Sequence Edits at the Interface Between a Nanobody and a DUF1858 Domain-Containing Protein

The most distinctive residue of this site is a phenylalanine that opens a helix of the target, a DUF1858 domain-containing protein, directly after a short loop bearing two cysteines and two prolines. The binder is a nanobody, and much of its surface gathers around that aromatic ring. Every structure and every binding outcome described here is computed; none is measured.

Target sequence: MPKITKDTTLAEILKYSEAEKILAKYNLPCLGCPFAKFEMENLKIGEVCKMYNIDLKNLLKELNKIYSK

Starting nanobody sequence: QVQLVESGGGSVQAGGSLRLSCAASGTTFGIVHLGWFRQAPGKEREGVAALRLDLDRTYYADSVKGRFTVSLDNAKNTVYLQMNSLKPEDTALYYCAAYQLLRNPSGRLEENDYWGQGTQVTVSA

Predicted complex (target, then binder):
């Protein structure tokens, strides 16, 4: 699986259930809301972090640990 | 609090058109999503079409692209679903939904989901 960057879509990230826990830790909204599927298919993690003032650098660091081998 | 009231459902023959309306009232500040879901008997509720208001974006389920159009009249706080080229497979109870995101005094985000009562759409062959 490729490295997660600011341009990675939420849908790609959320293929991994452990990633959902990390996103929730960073207070990403609408993970379980009725519109979540539409959001996941259409938004990149970088733009989400910018919209909600989420710490992108540390979030990407934690997410990429899931892919570390 | 947000109240959602749907109207415009009914019965139509395949190939026909219907326009659904959903009037939003109450404390509508902070609504991020407004849109339409549907549930057919024996099936799970699915997203049909939605607006992401702060990004001025629209979303559609693949099954309705090119046939359905979601739109908003800001002056009336009303979201519409124009349904053209209707098929029997579009038969369902259609719900309006809203997602509201507020920042509370502590700085935390408060998420609220609101649903209408639903309006029945029936498409006969």
């Amino acid at each position: 699986m490729p490295k997660i960057t600011k341009d990675t879509t939420l849908a790609e990230i959320l293929k991994y259930s452990e990633a959902e826990k990390i996103l929730a830790k960073y207070n990403l909204p609408c993970l379980g809301c009725p519109f979540a599927k539409f959001e996941m298919e259409n938004l990149k993690i970088g733009e989400v972090c910018k919209m909600y003032n989420i710490d992108l650098k540390n979030l990407l660091k934690e997410l990429n640990k899931i892919y570390s081998k | 609090q947000v109240q959602l009231v749907e109207s415009g459902g009914g019965s139509v023959q395949a190939g026909g058109s219907l326009r659904l309306s959903c009037a939003a009232s109450g404390t509508t500040f902070g609504i991020v999503h407004l849109g339409w879901f549907r549930q057919a008997p024996g099936k799970e509720r699915e997203g049909v079409a939605a607006l992401r208001l702060d990004l001025d974006r629209t979303y559609y389920a693949d099954s309705v692209k090119g046939r359905f159009t979601v739109s908003l009249d800001n002056a009336k706080n009303t979201v519409y679903l124009q349904m053209n080229s209707l098929k029997p497979e579009d038969t369902a109870l259609y719900y309006c939904a809203a997602y509201q995101l507020l920042r509370n005094p502590s700085g935390r985000l408060e998420e609220n989901d609101y649903w209408g009562q639903g309006t029945q759409v029936t498409v006969s062959a």

Residues are numbered sequentially along each chain, not by an antibody scheme. The phenylalanine is the target's Phe35. In the starting model it meets the nanobody's His33 (CDR1), Phe37 (framework), Ala50 (CDR2), and Ala97 and Tyr99 (CDR3). Around it, the binder's Arg52 and Arg57 form salt bridges with the target's Glu39 and Glu47, and Leu101 reaches the target's Pro29 and Tyr52. This design is the first template; each mutant is compared with the template current at that point.

The first mutant carries a single edit in CDR3, Asp113 to Val. Consequence of Asp113 to Val: preserved binding, by prediction. Asp113 lies against the target's Pro34, and Val113 does the same. The negative charge has no modelled partner on the target, which probably explains why its removal costs little. The template is unchanged.

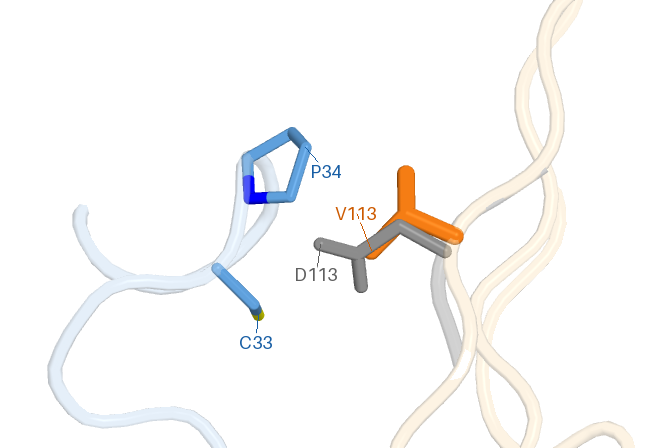
Close-up of Asp113 to Val near the target's Cys33 and Pro34, with the old side chain gray, the new one orange and the target's residues blue. Throughout, dashed lines are the polar contacts of just the one model drawn; a bond that most other predictions lack is treated as absent in the text.

The second mutant joins Tyr59 to Pro in CDR2 with Glu111 to Lys in CDR3. The pair is predicted to be strongly unfavorable for binding. In the template, Tyr59 covers the target's Phe38 and Asn42 and hydrogen-bonds to Glu39, while Glu111 touches Pro29 and hydrogen-bonds to the backbone of Cys30. The mutant's pose is too uncertain to show what replaces these contacts. Proline lacks the aromatic ring and hydroxyl of tyrosine, a likely part of the problem, but the two edits cannot be separated. The template stands.

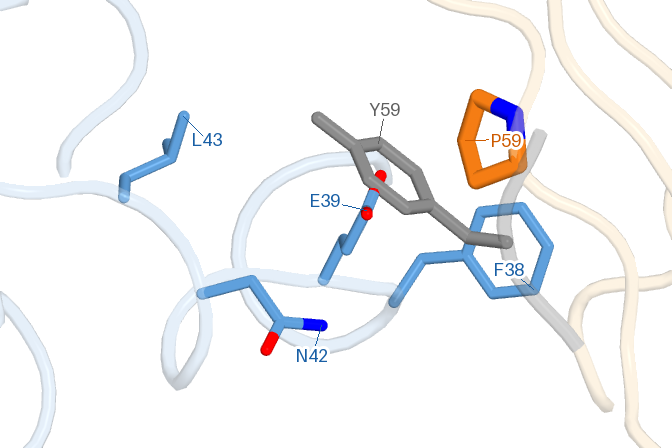
Close-up of Tyr59 to Pro near the target's Phe38, Glu39, Asn42 and Leu43.

The third mutant makes two CDR3 edits, Leu101 to Thr and Glu111 to Asp. The binding call for the pair against the target is a predicted loss, plain in size. Leu101 loses its packing against the target's Pro29 and Tyr52, and Asp111 keeps neither the contact with Pro29 nor the hydrogen bond to the Cys30 backbone. Both new side chains are smaller, so they may simply reach less of the target. The template is kept.

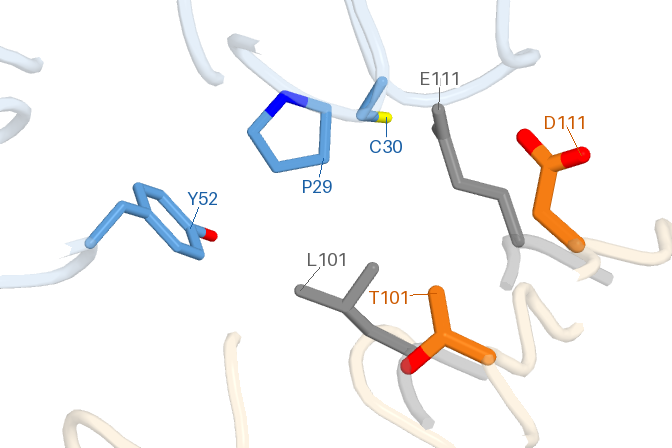
Close-up of Leu101 to Thr and Glu111 to Asp near the target's Pro29, Cys30 and Tyr52.

The fourth mutant combines Gly35 to Ser in CDR1 with Leu109 to Tyr in CDR3. When both are applied, the hold on the target should weaken plainly. Yet both positions gain contacts: Ser35 now packs against the target's Phe35, which Gly35 only grazes, and Tyr109 packs against Tyr52 and hydrogen-bonds to its backbone. Elsewhere, His33 loses Glu39, Ala50 loses Phe35 and Tyr59 loses its hydrogen bond to Glu39. The added bulk may disturb these neighbors, though neither edit can be singled out. The template stays.

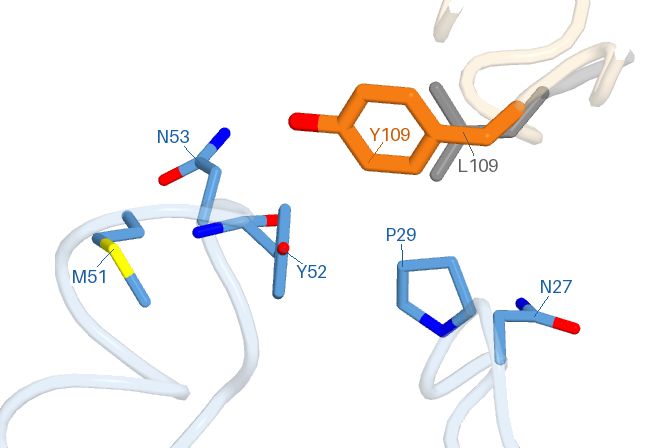
Close-up of Leu109 to Tyr near the target's Asn27, Pro29, Met51, Tyr52 and Asn53.

The fifth mutant pairs Ala50 to Ser in CDR2 with Asp113 to Asn in CDR3. Consequence of Ala50 to Ser with Asp113 to Asn: binding preserved, as modelled. Ser50 still packs against the target's Phe35 and Phe38, and Asn113 still touches Pro34, although Tyr59 loses its hydrogen bond to Glu39. Serine is nearly as small as alanine, which plausibly lets it occupy the same space. The template does not change.

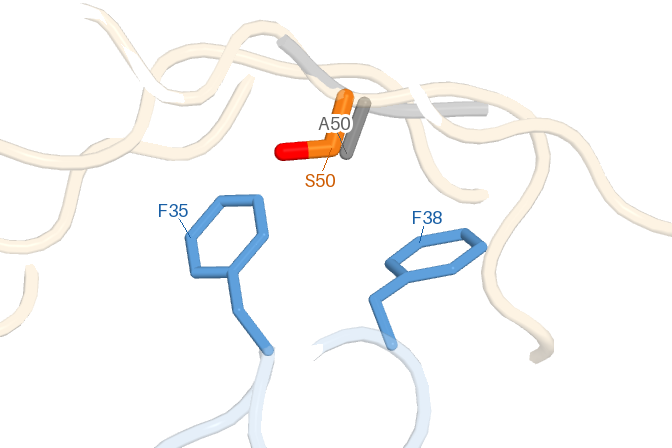
Close-up of Ala50 to Ser near the target's Phe35 and Phe38.

The sixth mutant places larger side chains at two neighboring sites, with Gly35 to Phe in CDR1 and Ala50 to Gln in CDR2. Together they are predicted to be highly unfavorable for binding. Gly35 scarcely meets the target's Phe35, whereas Ala50 packs against both Phe35 and Phe38. No dependable arrangement emerges for the replacements. Excess size is the likely difficulty, but the share owed to each edit is unknown. The template remains in place.

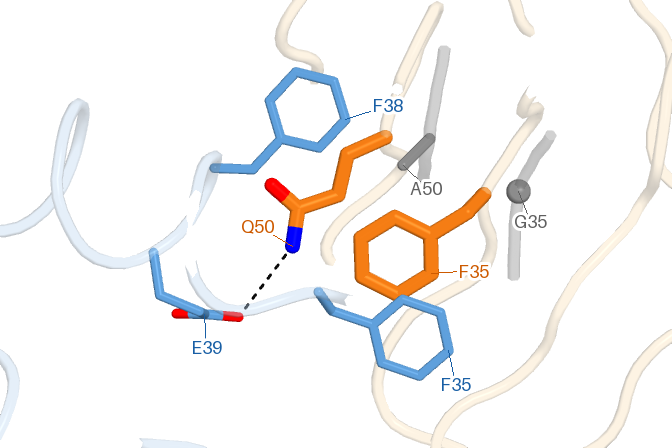
Close-up of Gly35 to Phe and Ala50 to Gln near the target's Phe35, Phe38 and Glu39.

The seventh mutant changes two CDR3 residues, Ala97 to Leu and Leu101 to Phe. The binding call for this pair is a predicted loss, again plain. Leu97 keeps the target's Phe35 and adds Pro34, Phe101 retains Pro29 and Tyr52, and Leu109 gains Asn27. The contacts therefore do not explain the result; both additions are bulkier, and a strained fit is only a possibility. The template is retained.

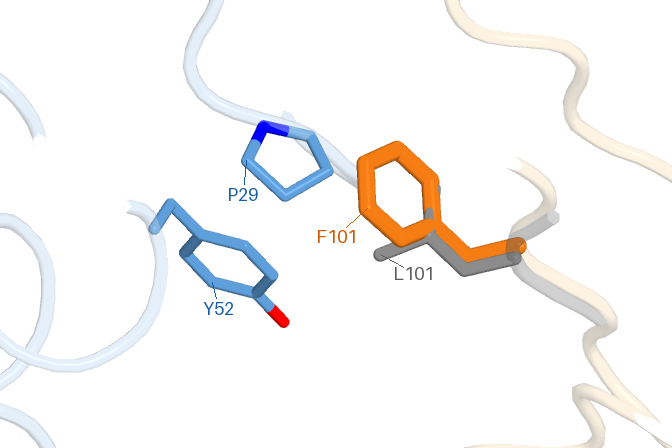
Close-up of Leu101 to Phe near the target's Pro29 and Tyr52.

The eighth mutant combines Tyr59 to Gly in CDR2 with Glu111 to Leu in CDR3. When these edits are applied, contact with the target should weaken severely. Tyr59 supplies packing on the target's Phe38 and Asn42 and a hydrogen bond to Glu39; Glu111 supplies a hydrogen bond to the Cys30 backbone and contact with Pro29. The new pose cannot be trusted in detail. Glycine has no side chain with which to replace tyrosine, and leucine cannot make glutamate's hydrogen bond, so either edit may contribute. The template holds.

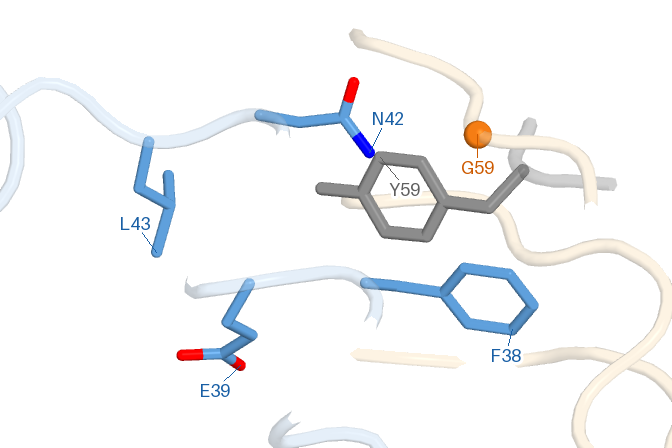
Close-up of Tyr59 to Gly near the target's Phe38, Glu39, Asn42 and Leu43.

The ninth mutant has one edit, Arg108 to Asp in CDR3. Consequence of Arg108 to Asp: no appreciable change in predicted binding. Neither side chain makes a lasting contact with the target, which probably explains why even a reversal of charge matters little. The template is the same as before.

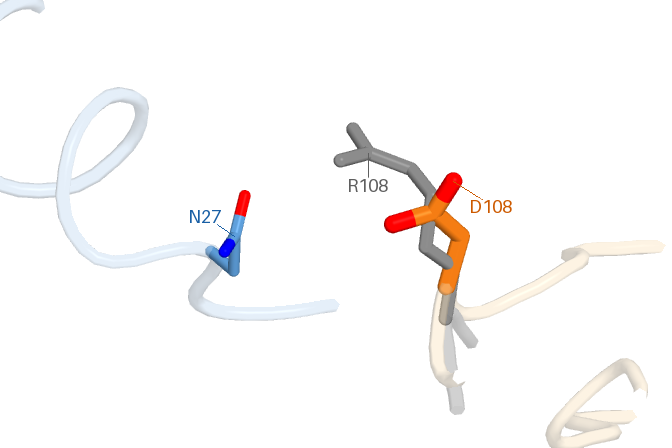
Close-up of Arg108 to Asp near the target's Asn27.

The tenth mutant joins Gly35 to Val in CDR1 with Leu109 to His in CDR3. The combination is predicted to be very unfavorable for binding. Gly35 only brushes the target's Phe35, and Leu109 has no stable contact to lose, so the template's contacts alone do not account for the size of the drop. The mutant's own interface is unresolved. Valine may crowd a site occupied by glycine, but histidine's effect is not isolated. The template persists.

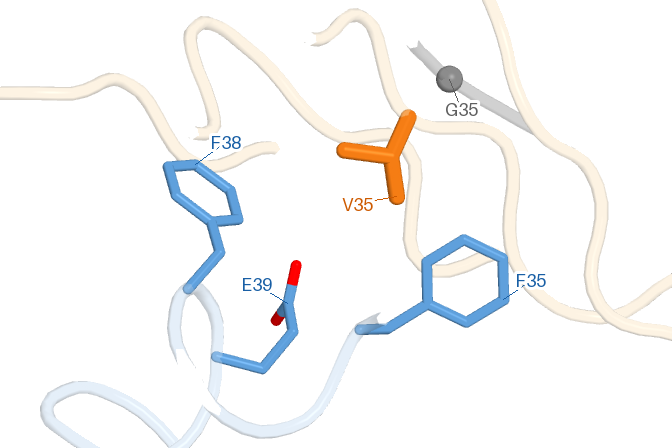
Close-up of Gly35 to Val near the target's Phe35, Phe38 and Glu39.

The eleventh mutant carries Arg52 to Asn alone, in CDR2. The binding call for Arg52 to Asn against the target is a predicted gain, plain in size. Arg52 forms a salt bridge with the target's Glu39 and a hydrogen bond to Tyr52; Asn52 gives up both and packs against Met51, while Tyr59 loses its hydrogen bond to Glu39. The listed contacts do not explain the improvement. Asn52 is carried forward in the new template.

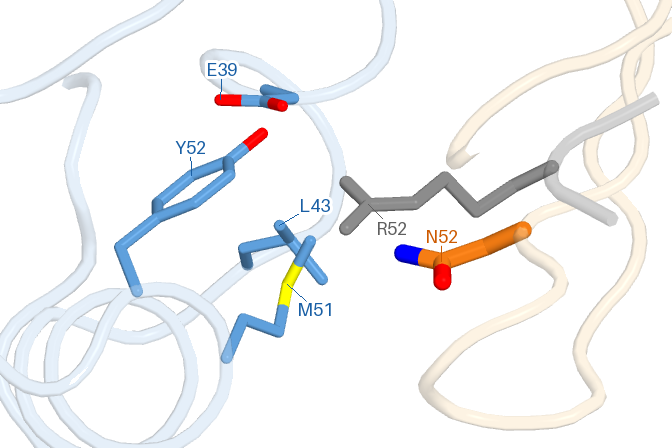
Close-up of Arg52 to Asn near the target's Glu39, Leu43, Met51 and Tyr52.

The twelfth mutant tests Ala50 to Leu in CDR2 as a single edit. When it is applied, binding to the target should weaken greatly. Leu50 still packs against the target's Phe35 and Phe38, and Tyr59 even gains Leu43. The deficit is therefore not one of missing contacts; leucine is probably too large here, where alanine and serine are accommodated. The template keeps Ala50.

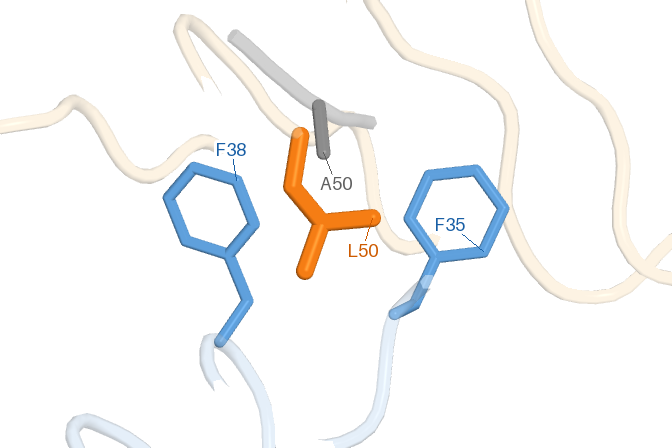
Close-up of Ala50 to Leu near the target's Phe35 and Phe38.

The thirteenth mutant combines Tyr59 to Ser in CDR2 with Ala97 to Lys in CDR3. Consequence of Tyr59 to Ser with Ala97 to Lys: severely weakened binding, by prediction. Tyr59 packs against the target's Phe38 and Asn42 in this template, and Ala97 against Phe35. The replacement contacts cannot be read reliably. Serine lacks tyrosine's ring, and lysine brings length and charge toward an aromatic residue; either could be harmful. The template is not altered.

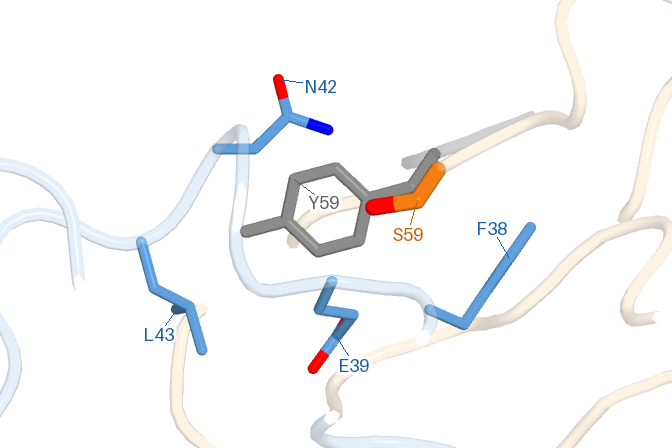
Close-up of Tyr59 to Ser near the target's Phe38, Glu39, Asn42 and Leu43.

The fourteenth mutant pairs Gly35 to Tyr in CDR1 with Leu55 to Thr in CDR2. This pair is predicted to be markedly unfavorable for binding. Gly35 makes only marginal contact with the target's Phe35, while Leu55 packs against Met51. The model offers no reliable placement for the new side chains. Tyrosine's bulk and threonine's smaller nonpolar surface are both plausible causes. The template continues unchanged.

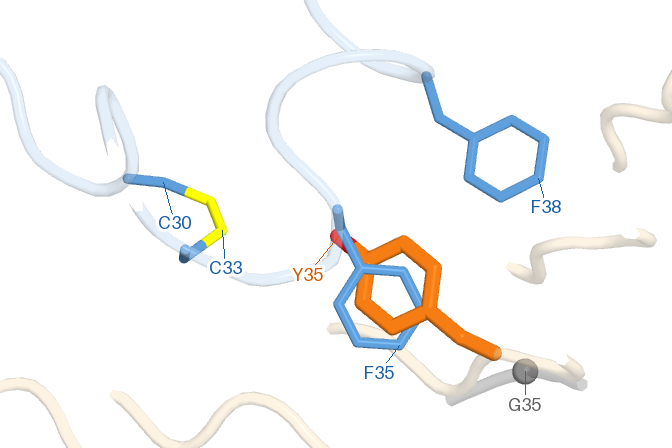
Close-up of Gly35 to Tyr, laid onto the earlier design's pose, near the target's Cys30, Cys33, Phe35 and Phe38.

The fifteenth mutant introduces two aromatic residues, with Leu55 to Phe in CDR2 and Leu101 to Tyr in CDR3. The binding call for the pair is a predicted gain, plain in size. Leu55 touches only the target's Met51, but Phe55 packs against Leu43, Glu47, Val48, Met51 and Tyr52. Tyr101 keeps Pro29 and Tyr52 and adds a hydrogen bond to the Asn27 backbone. Elsewhere, His33 gains Cys30, Asn52 hydrogen-bonds to Glu39 and Asp54 to Tyr52, while Glu111 loses Pro29. The wider aromatic contact probably helps, although the edits are not separated. Both enter the template.

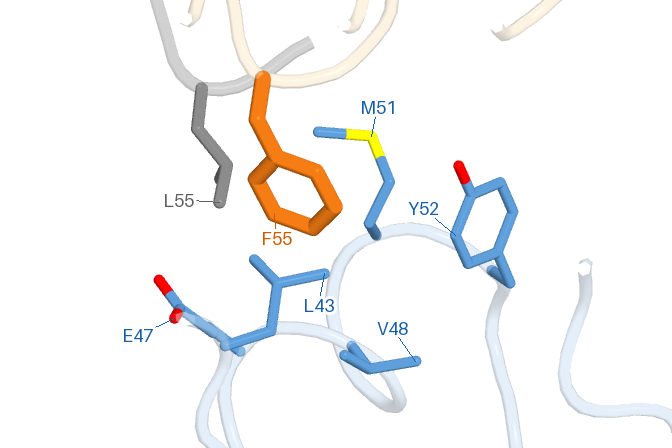
Close-up of Leu55 to Phe near the target's Leu43, Glu47, Val48, Met51 and Tyr52.

The sixteenth mutant joins Gly35 to Ala in CDR1 with Tyr101 to Arg in CDR3. When both are applied, contact with the target should weaken sharply. Ala35 gains packing on the target's Phe35, and Arg101 keeps Pro29 and Tyr52 but loses the hydrogen bond to the Asn27 backbone. His33 also loses Cys30, Ala50 loses Phe35 and Tyr99 loses Pro29. The loss of tyrosine's ring may matter, but the effect of Ala35 remains entangled with it. The template retains Gly35 and Tyr101.

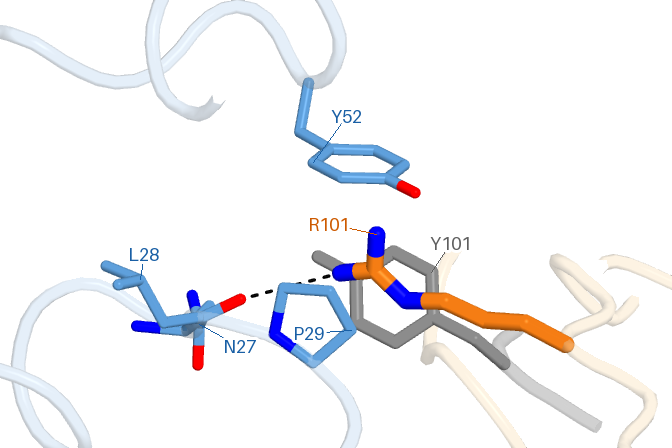
Close-up of Tyr101 to Arg near the target's Asn27, Leu28, Pro29 and Tyr52.

The seventeenth mutant combines His33 to Leu in CDR1 with Ser106 to Gly in CDR3. Consequence of His33 to Leu with Ser106 to Gly: strengthened binding, a plain gain by prediction. Leu33 keeps the packing on the target's Cys30, Phe35 and Glu39 but gives up histidine's hydrogen bond to Glu39. Neither Ser106 nor Gly106 has a settled contact with the target. Leucine's nonpolar character may suit Phe35, but the contribution of Gly106 is unresolved. Both edits join the template.

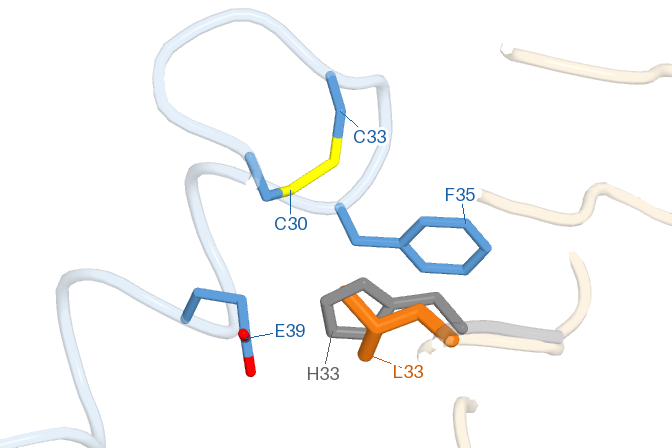
Close-up of His33 to Leu near the target's Cys30, Cys33, Phe35 and Glu39.

This last template is the best design overall, and its predicted advantage over the starting nanobody is large. It carries Leu33, Asn52, Phe55, Tyr101 and Gly106.

Final nanobody sequence: QVQLVESGGGSVQAGGSLRLSCAASGTTFGIVLLGWFRQAPGKEREGVAALNLDFDRTYYADSVKGRFTVSLDNAKNTVYLQMNSLKPEDTALYYCAAYQYLRNPGGRLEENDYWGQGTQVTVSA

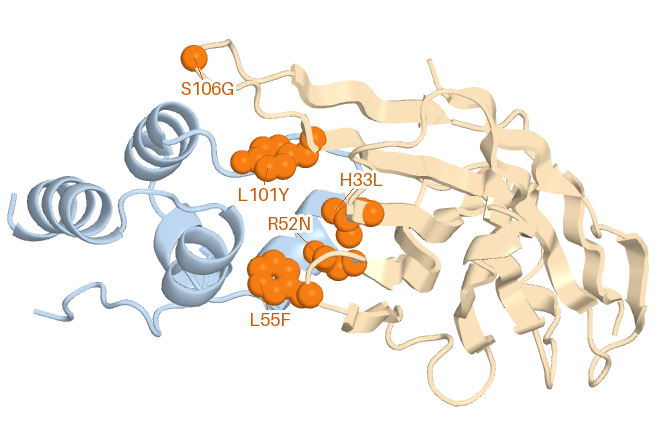
The whole final complex, with the target pale blue, the binder pale orange and the side chains that differ from the starting design shown as orange spheres.

Taken together, the predictions favor a binder that surrounds the target's Phe35 with small or nonpolar side chains and sets aromatic ones around it. Position 50 needs a small residue: alanine and serine serve, whereas leucine alone is costly. Glycine is favored at 35 and alanine at 97, since every larger replacement tried there accompanies a loss, though always beside a second edit. Leucine at 33 appears suitable, with Gly106 sharing the credit. Tyrosine is favored at 59, where it covers the target's Phe38 and Asn42; proline, glycine and serine all fare badly, each with a partner edit. Phenylalanine at 55 and tyrosine at 101 succeed together against the patch from Leu43 to Tyr52 and the loop at Asn27 and Pro29. Asparagine at 52 is preferred to arginine on its own evidence, so a salt bridge to Glu39 is not essential. Glutamate at 111 is best kept for its hydrogen bond to the Cys30 backbone, although its replacements are never tested alone. Tyr99, which meets the cysteine loop, and Arg57, which pairs with Glu47, remain in the final interface but are untested. Positions 108 and 113 tolerate change and offer room for other needs. The main things to avoid are bulk at 35 and 50 and the loss of the aromatic ring at 59.